# Tuning a minibinder against a DinB family protein

Our target was a DinB family protein from Catalimonadaceae.

Target sequence: MKRTFLVALILSVLFLPEGFAQTEIALENEFADDFYPVWQRAGEYLLEVAEAMPAELYAYQPTEEIFTFAEQLMHTAANIYFLNATYIQDEDMADFDLEAEGKSKEEIMQILREAIATVDTSYHALAAGEENEPVNLFNRIETNKKRVLMLMRDHMTHHRGQLVIYLRMNGIQPPAYVGW

Starting binder sequence: SDDDDDEELEEYLKRFMILLPMFQELMKEYKELKKEGKKSAAKSSKIHLRFVIFALMKILRKMIDIAEKSDDDNDEAIAILEAMLEFFKEALKQ

The predicted pose of the binder on its target:
């Protein structure tokens, strides 16, 4: 790239209009085109499930040996942060306070929204072909970044399926299924 | 080739242009939450802010690497990219 063009392009980023970026720029990554919308819908669906449970029932658990509703949500958020930081961003996971104890519904839902949004960041940063980069998952399973991104969604779906039962056990109609 | 390097560099710059406004919005949100004394919400916002900073730094490192390996004289562009990288390194310390 010519020096003048590169410098001009970098400087133009500094003056981007408010609200310009994500609606004006398309990224070319076939995997992201297919699976980013799947992630977005899965995240929205989980948030609908979380919203449907009244705050006073966030401590509900089917038995003493099973996570409470709040703990299930925080476990899901922690899984997203861990997998994303460790295997997609290749960064140390920050010291996160991801325990459910003492947190309101509002706080838990905010943490969950932010956790889901960190994967949006990862998809937007994903270079063409980067999804095929090798990952040694849990130091035992040779796989790639694509599979880790899919695992995050799979793990979310696993816990969301359990939480739908928590809602029904309390007489609450779950949100409609959106599993694509 | 230099044409392939230019295309790859432009692709990373597009990603940077998408993520930079996200950083700006999250930084504003974080500062507002801290000012309002909303400690739990500020901690959550900071986690997301750090992820965006990490993504931006990764992109900057890639663009520097591409520019350094190019046949073109990119010294001024590399200096700008390195200054941006240092800015985000300092932002992580906050």

Every structure and outcome here was computed rather than measured, so treat each as likely but unverified.

## Trial 1

We began in the binder's second helix, with Phe51 to Trp and Ala55 to Ser. The starting design had no reliable placement on the target, so neither old residue had partners we could name. The pair came out behind in the prediction, with no trustworthy contacts to explain why, and the starting sequence remained the working design.

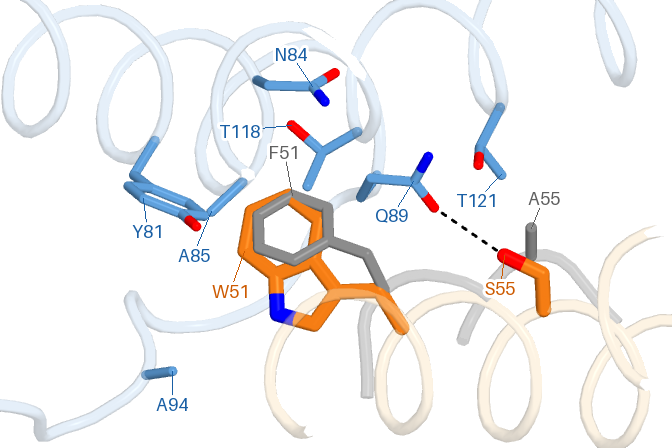
Phe51 to Trp and Ala55 to Ser, with old side chains gray, new ones orange, and target residues, including Tyr81, Gln89 and Thr121, blue. Only one of the repeated predictions is pictured each time, with dashes for its possible hydrogen bonds; only those that persist from model to model count as bonds in the text.

## Trial 2

Next came Tyr12 to Ile in the first helix and Lys58 to Tyr in the second, both with unknown partners. Predicted binding weakened. One aromatic ring had gone and another had displaced a charge, but the binder still found no settled position.

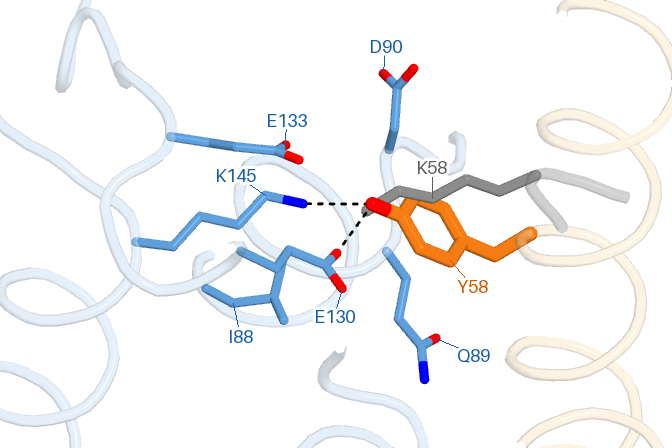
Lys58 to Tyr, near target Ile88, Glu130 and Lys145.

## Trial 3

What about a single replacement? Val52 to Tyr enlarged a second-helix side chain that had no assignable contacts. This variant fell behind in the prediction. Perhaps the ring was too bulky, though without a dependable pose that was only a guess.

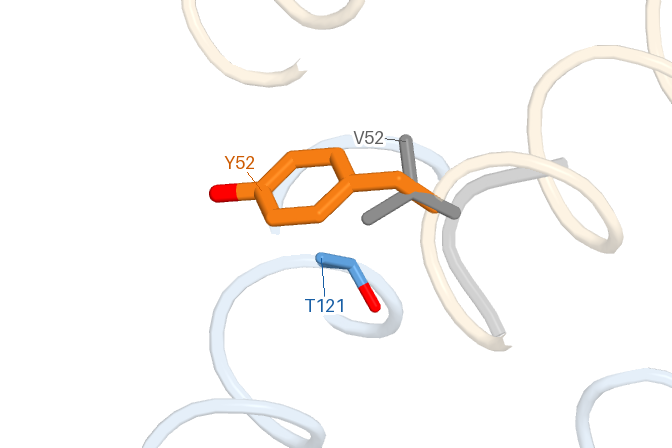
Val52 to Tyr, beside target Thr121.

## Trial 4

Here all three helices of the unplaced binder changed, through Asp6 to Asn, Glu10 to Asp, Phe54 to Val and Leu81 to Phe. The prediction was essentially level, so the working design stayed. We could not tell whether the replacements were each harmless or cancelled out.

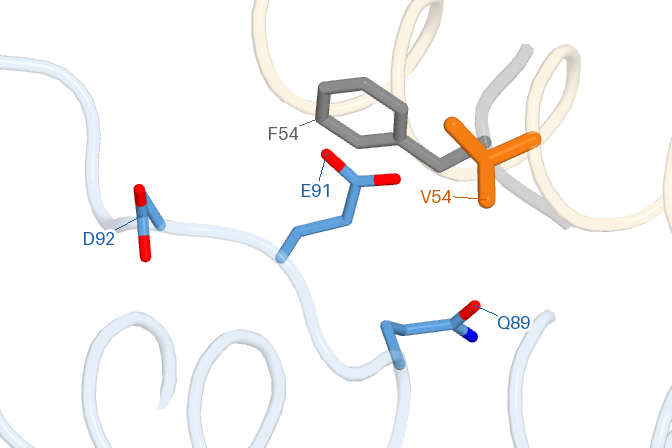
Phe54 to Val, with target Gln89, Glu91 and Asp92.

## Trial 5

This trial combined Asp2 to Val, Ser40 to Glu, Phe51 to Lys and, in a loop, Asp73 to Glu, again with no known contacts. It was predicted to bind more weakly. Trading a hydrophobic ring for a charge on the second helix may have hurt, but no clear interface emerged to support that.

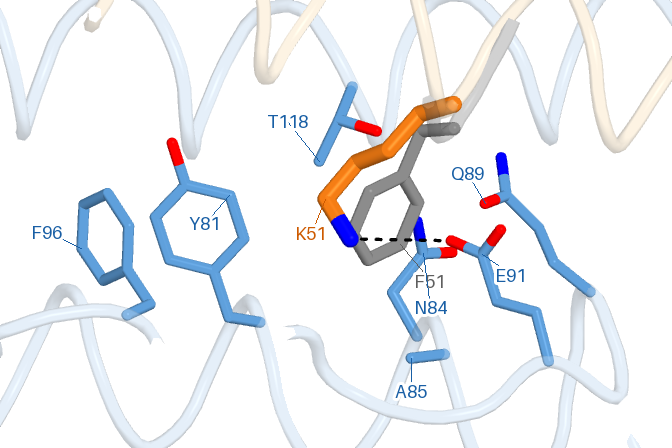
Phe51 to Lys, among target Tyr81, Ala85 and Phe96.

## Trial 6

Then came Glu11 to Tyr and Met17 to Glu in the first helix, Ala55 to Phe in the second and Ala77 to Gly in the third, all with undefined partners. The prediction put this set behind. Glycine tends to loosen helices, but the pose stayed uncertain, and so did the cause.

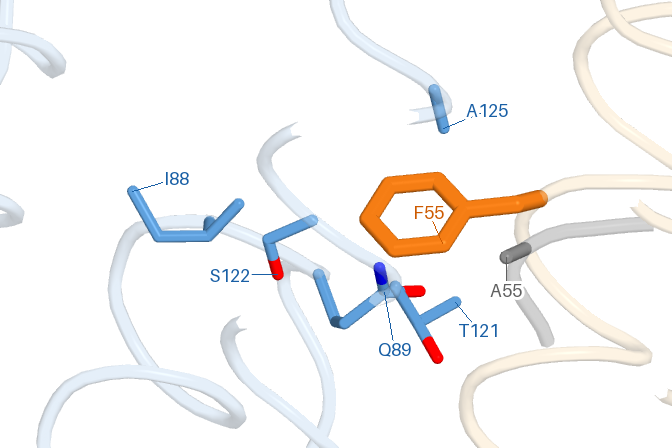
Ala55 to Phe, near target Ile88, Thr121 and Ala125.

## Trial 7

The first helix, still unplaced, took Arg15 to Asp, Leu19 to Phe, Leu20 to Ala and Leu26 to Phe. Modelled binding was weaker. A charge had reversed and the hydrophobic surface had been reshaped, and we had no contacts to separate those effects.

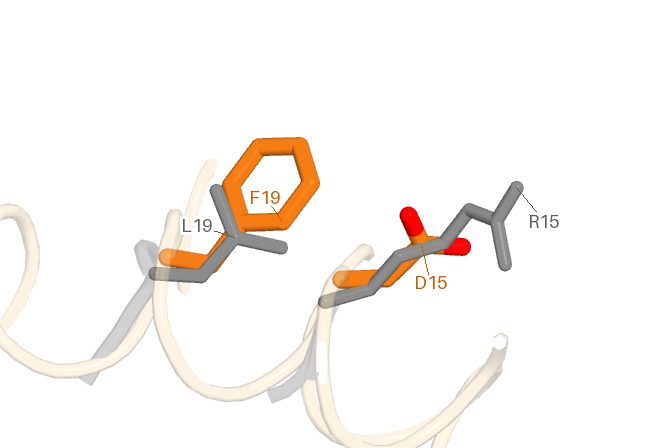
Arg15 to Asp and Leu19 to Phe, with the old binder laid onto the new pose and no target residue close enough to draw.

## Trial 8

Asp6 to Val and Asp72 to Met removed two charges, while Ser44 to Gly and Ile47 to His altered the second helix. None had an established partner. The variant trailed in the prediction, and its unresolved placement offered no explanation.

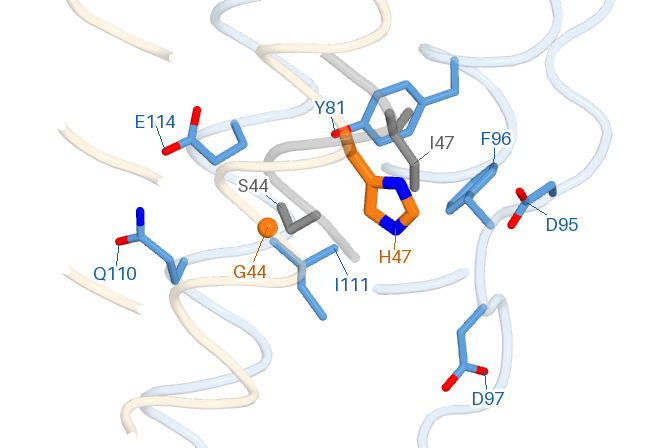
Ile47 to His and Ser44 to Gly, with target Tyr81, Phe96 and Ile111.

## Trial 9

Phe51 to Asn came with Glu76 to Phe in the third helix, again without contacts to go on. Weaker binding was predicted, and no convincing pose appeared. Every variant so far lacking binder Phe51 had lost ground, hinting that this ring mattered, though it never changed alone.

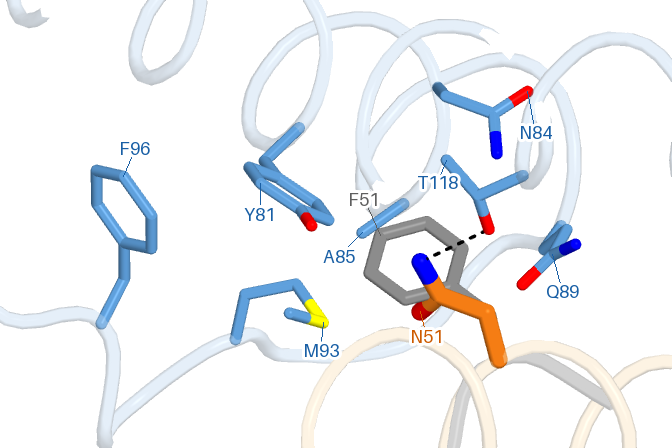
Phe51 to Asn, among target Tyr81, Asn84 and Met93.

## Trial 10

Phe54 to Trp exchanged one second-helix aromatic, its partners unknown, for a larger one. It came out far ahead in the prediction and became the working design.

Now we had a credible pose, with binder Trp54 resting against target Ala85, Gln89 and Glu91. The broad indole probably covered the alanine and the carbon portions of its polar neighbors better than a smaller side chain could. That fit valine's failure to help earlier, albeit in a mixed trial. Because this replacement came alone, it earned the credit.

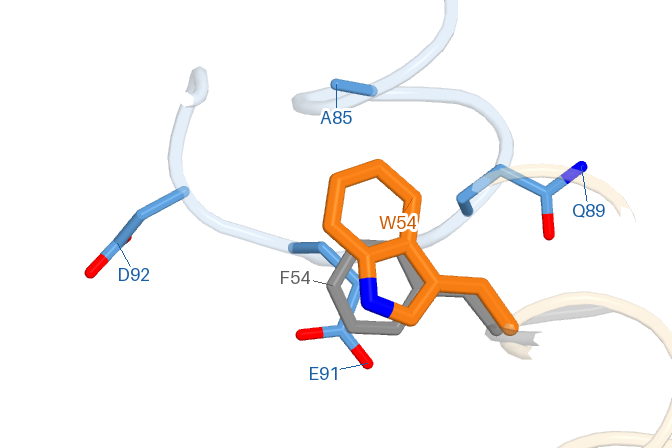
Phe54 to Trp, with target Ala85, Gln89, Glu91 and Asp92.

## Trial 11

The next pair was Leu19 to Tyr and Ala77 to Pro. The first-helix leucine had leaned on target Ala125, and the third-helix alanine on target Leu6. Predicted binding fell sharply, and the pair was dropped.

The defined pose had vanished. Proline lacks the backbone hydrogen that helical bonding needs, and tyrosine may have crowded a site that suited leucine. Either could have been responsible.

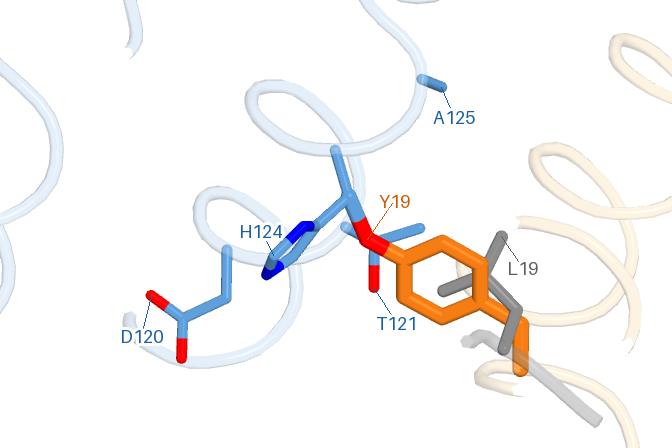
Leu19 to Tyr, near target Thr121, His124 and Ala125.

## Trial 12

Gln24 to Arg and Ser44 to Ile changed two lightly engaged positions. The first-helix glutamine had grazed target Leu16 and Pro17, and the second-helix serine had just reached target Gln110, Ile111 and Glu114. The variant was predicted to bind more tightly, and both replacements were kept.

Binder Arg24 hydrogen-bonded to the target backbone at Leu14 and Leu16, while the isoleucine settled against the residues serine had only brushed. Binder Met22 also gained contact with target Gln22. Greater reach and added hydrophobic bulk plausibly closed gaps, though their shares were unknown.

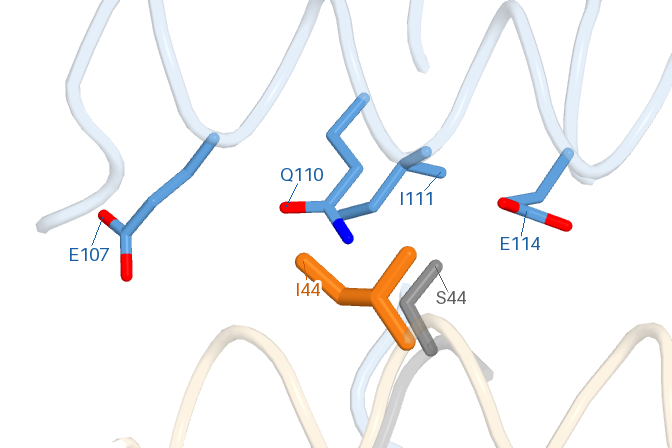
Ser44 to Ile, beside target Gln110, Ile111 and Glu114.

## Trial 13

Now came Glu11 to Asp, Arg50 to Tyr, Lys62 to Arg and Asn74 to Asp. Binder Glu11 had touched target Ala127 and hydrogen-bonded to the Ala128 backbone, but sat near the like-charged target Glu28. The others had made only glancing contacts: Arg50 with target Ala94 and Asp95, Lys62 with target Glu133, and the loop's Asn74 with target Met1, Arg3 and Leu6. This set moved ahead in the prediction and was carried forward.

The shorter Asp11 kept both alanine contacts without the close like charge. On the second helix, Tyr50 lay against target Phe96, and Arg62 formed salt bridges with target Glu130 and Glu133, despite nearby target Lys145. Binder Asp74 met target Arg3. Elsewhere, binder Ile80 gained target Ile10, while binder Asp6 lost target Met1. Better charge matching and aromatic packing were likely contributors, but no replacement was isolated.

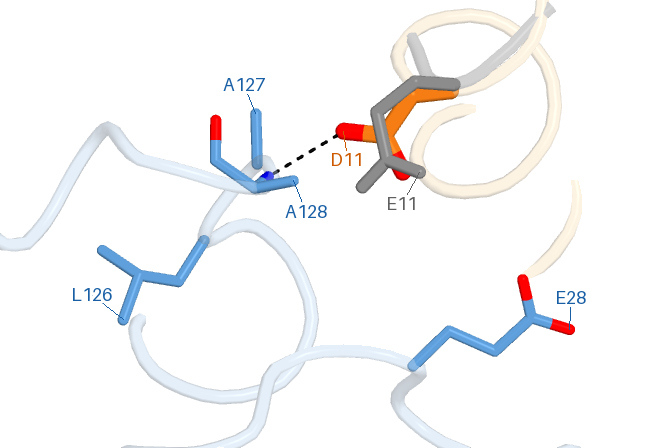
Glu11 to Asp, with target Glu28, Ala127 and Ala128.

## Trial 14

What would Pro21 to Arg and Lys58 to Val do? The first-helix proline had rested on target Leu16. The lysine had hydrogen-bonded to the target's Ile88 backbone and paired with its Glu130, close to its positive Lys145. The variant landed far behind in the prediction and was discarded.

No reliable pose survived. Valine could make neither of lysine's polar interactions, a plausible cause, although arginine may also have fit poorly against the target's leucine.

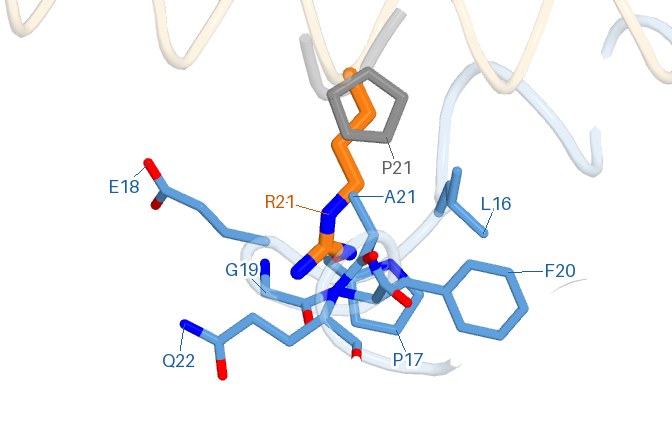
Pro21 to Arg, with the variant laid onto the earlier design's pose near target Leu16, Pro17 and Gln22.

## Trial 15

Met22 to Glu came with Asp65 to Ala. The first-helix methionine had lain against target His124, while the second-helix aspartate had no lasting partner. Tighter binding was predicted, and both joined the working design.

Binder Glu22 hydrogen-bonded to target Thr121, while the new alanine stayed unengaged. Nearby, binder Arg15 gained a bond to the target's His124 backbone and swapped its backbone bond at target Leu27 for packing. Binder Lys14 traded its salt bridge with target Glu28 for contact with target Ile25, and binder Pro21 left target Leu16. The first helix may have seated better, though an indirect benefit from helix-friendly alanine was also possible.

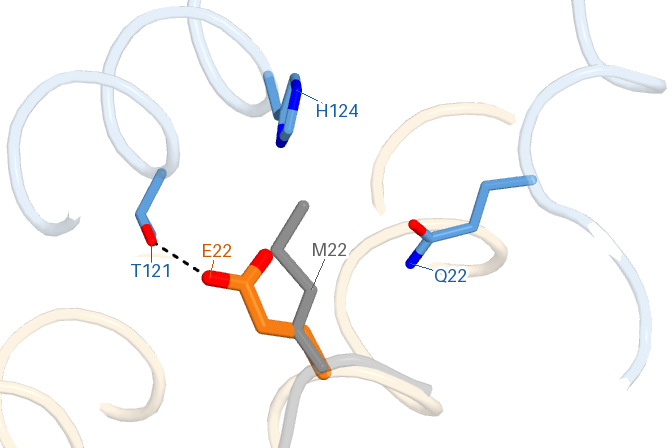
Met22 to Glu, near target Gln22, Thr121 and His124.

## Trial 16

Leu9 to Phe and Met17 to Ala both fell in the first helix. The leucine had touched target Met1, and the methionine target Val13, Leu16 and Ile25. Predicted binding hardly changed, so neither was kept.

Binder Phe9 reached target Arg3 and Val7, whereas the small alanine only skimmed the surface. Other contacts came and went: binder Asp6 gained a salt bridge to target Arg3, for example, while binder Phe16 lost target Val13. Gains and losses may have balanced.

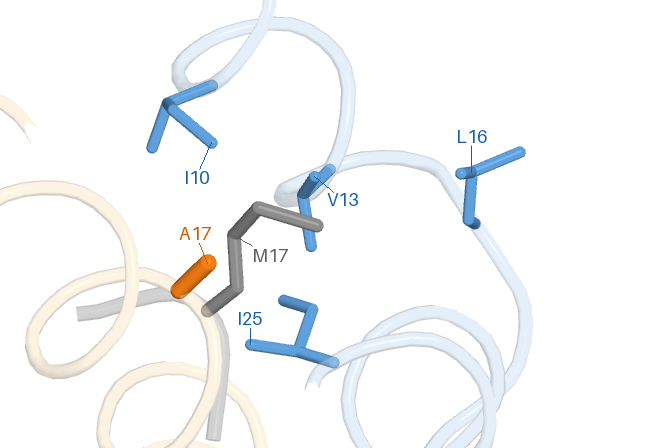
Met17 to Ala, among target Ile10, Val13, Leu16 and Ile25.

## What the predictions favored

The best design was the one from trial 15, far ahead of the start in the prediction and with a confidently modelled interface.

Final binder sequence: SDDDDDEELEDYLKRFMILLPEFRELMKEYKELKKEGKKSAAKISKIHLYFVIWALMKILRRMIAIAEKSDDDDDEAIAILEAMLEFFKEALKQ

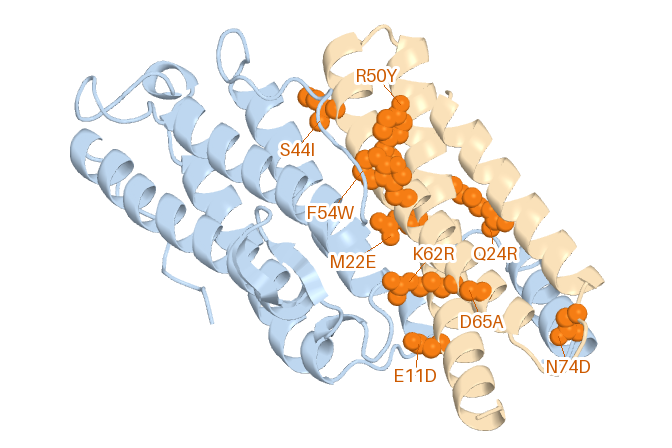
The whole final complex, with the target pale blue, the binder pale orange and side chains that differ from the start as orange spheres.

So what did this target want? Most clearly, the predictions favored tryptophan at binder position 54, against target Ala85, Gln89 and Glu91. It belonged to a hydrophobic strip on the second helix, with Ile44, Ile47, Tyr50, Phe51 and a compact Val52, which also covered target Tyr81, Phe96 and Ile111. Binder His48 added hydrogen bonds, and the long, positive Lys58, Arg61 and Arg62 met the target's acidic Glu91, Glu130 and Glu133.

On the first helix, the favored design had a short acid at 11, an arginine at 15 bonding to target backbone, and a glutamate at 22 reaching target Thr121. Hydrophobic binder residues at 13, 16, 17, 77, 80, 81 and 84 covered the target's greasy N-terminal stretch. These preferences rested on modelled contacts and grouped replacements, so they were less certain.

The predictions argued against tyrosine at binder position 52 and, more tentatively, against replacing Phe51. The steep losses came from two pairs to avoid: a third-helix proline at 77 with a bulkier residue at 19, and arginine at 21 with removal of the salt-bridging Lys58.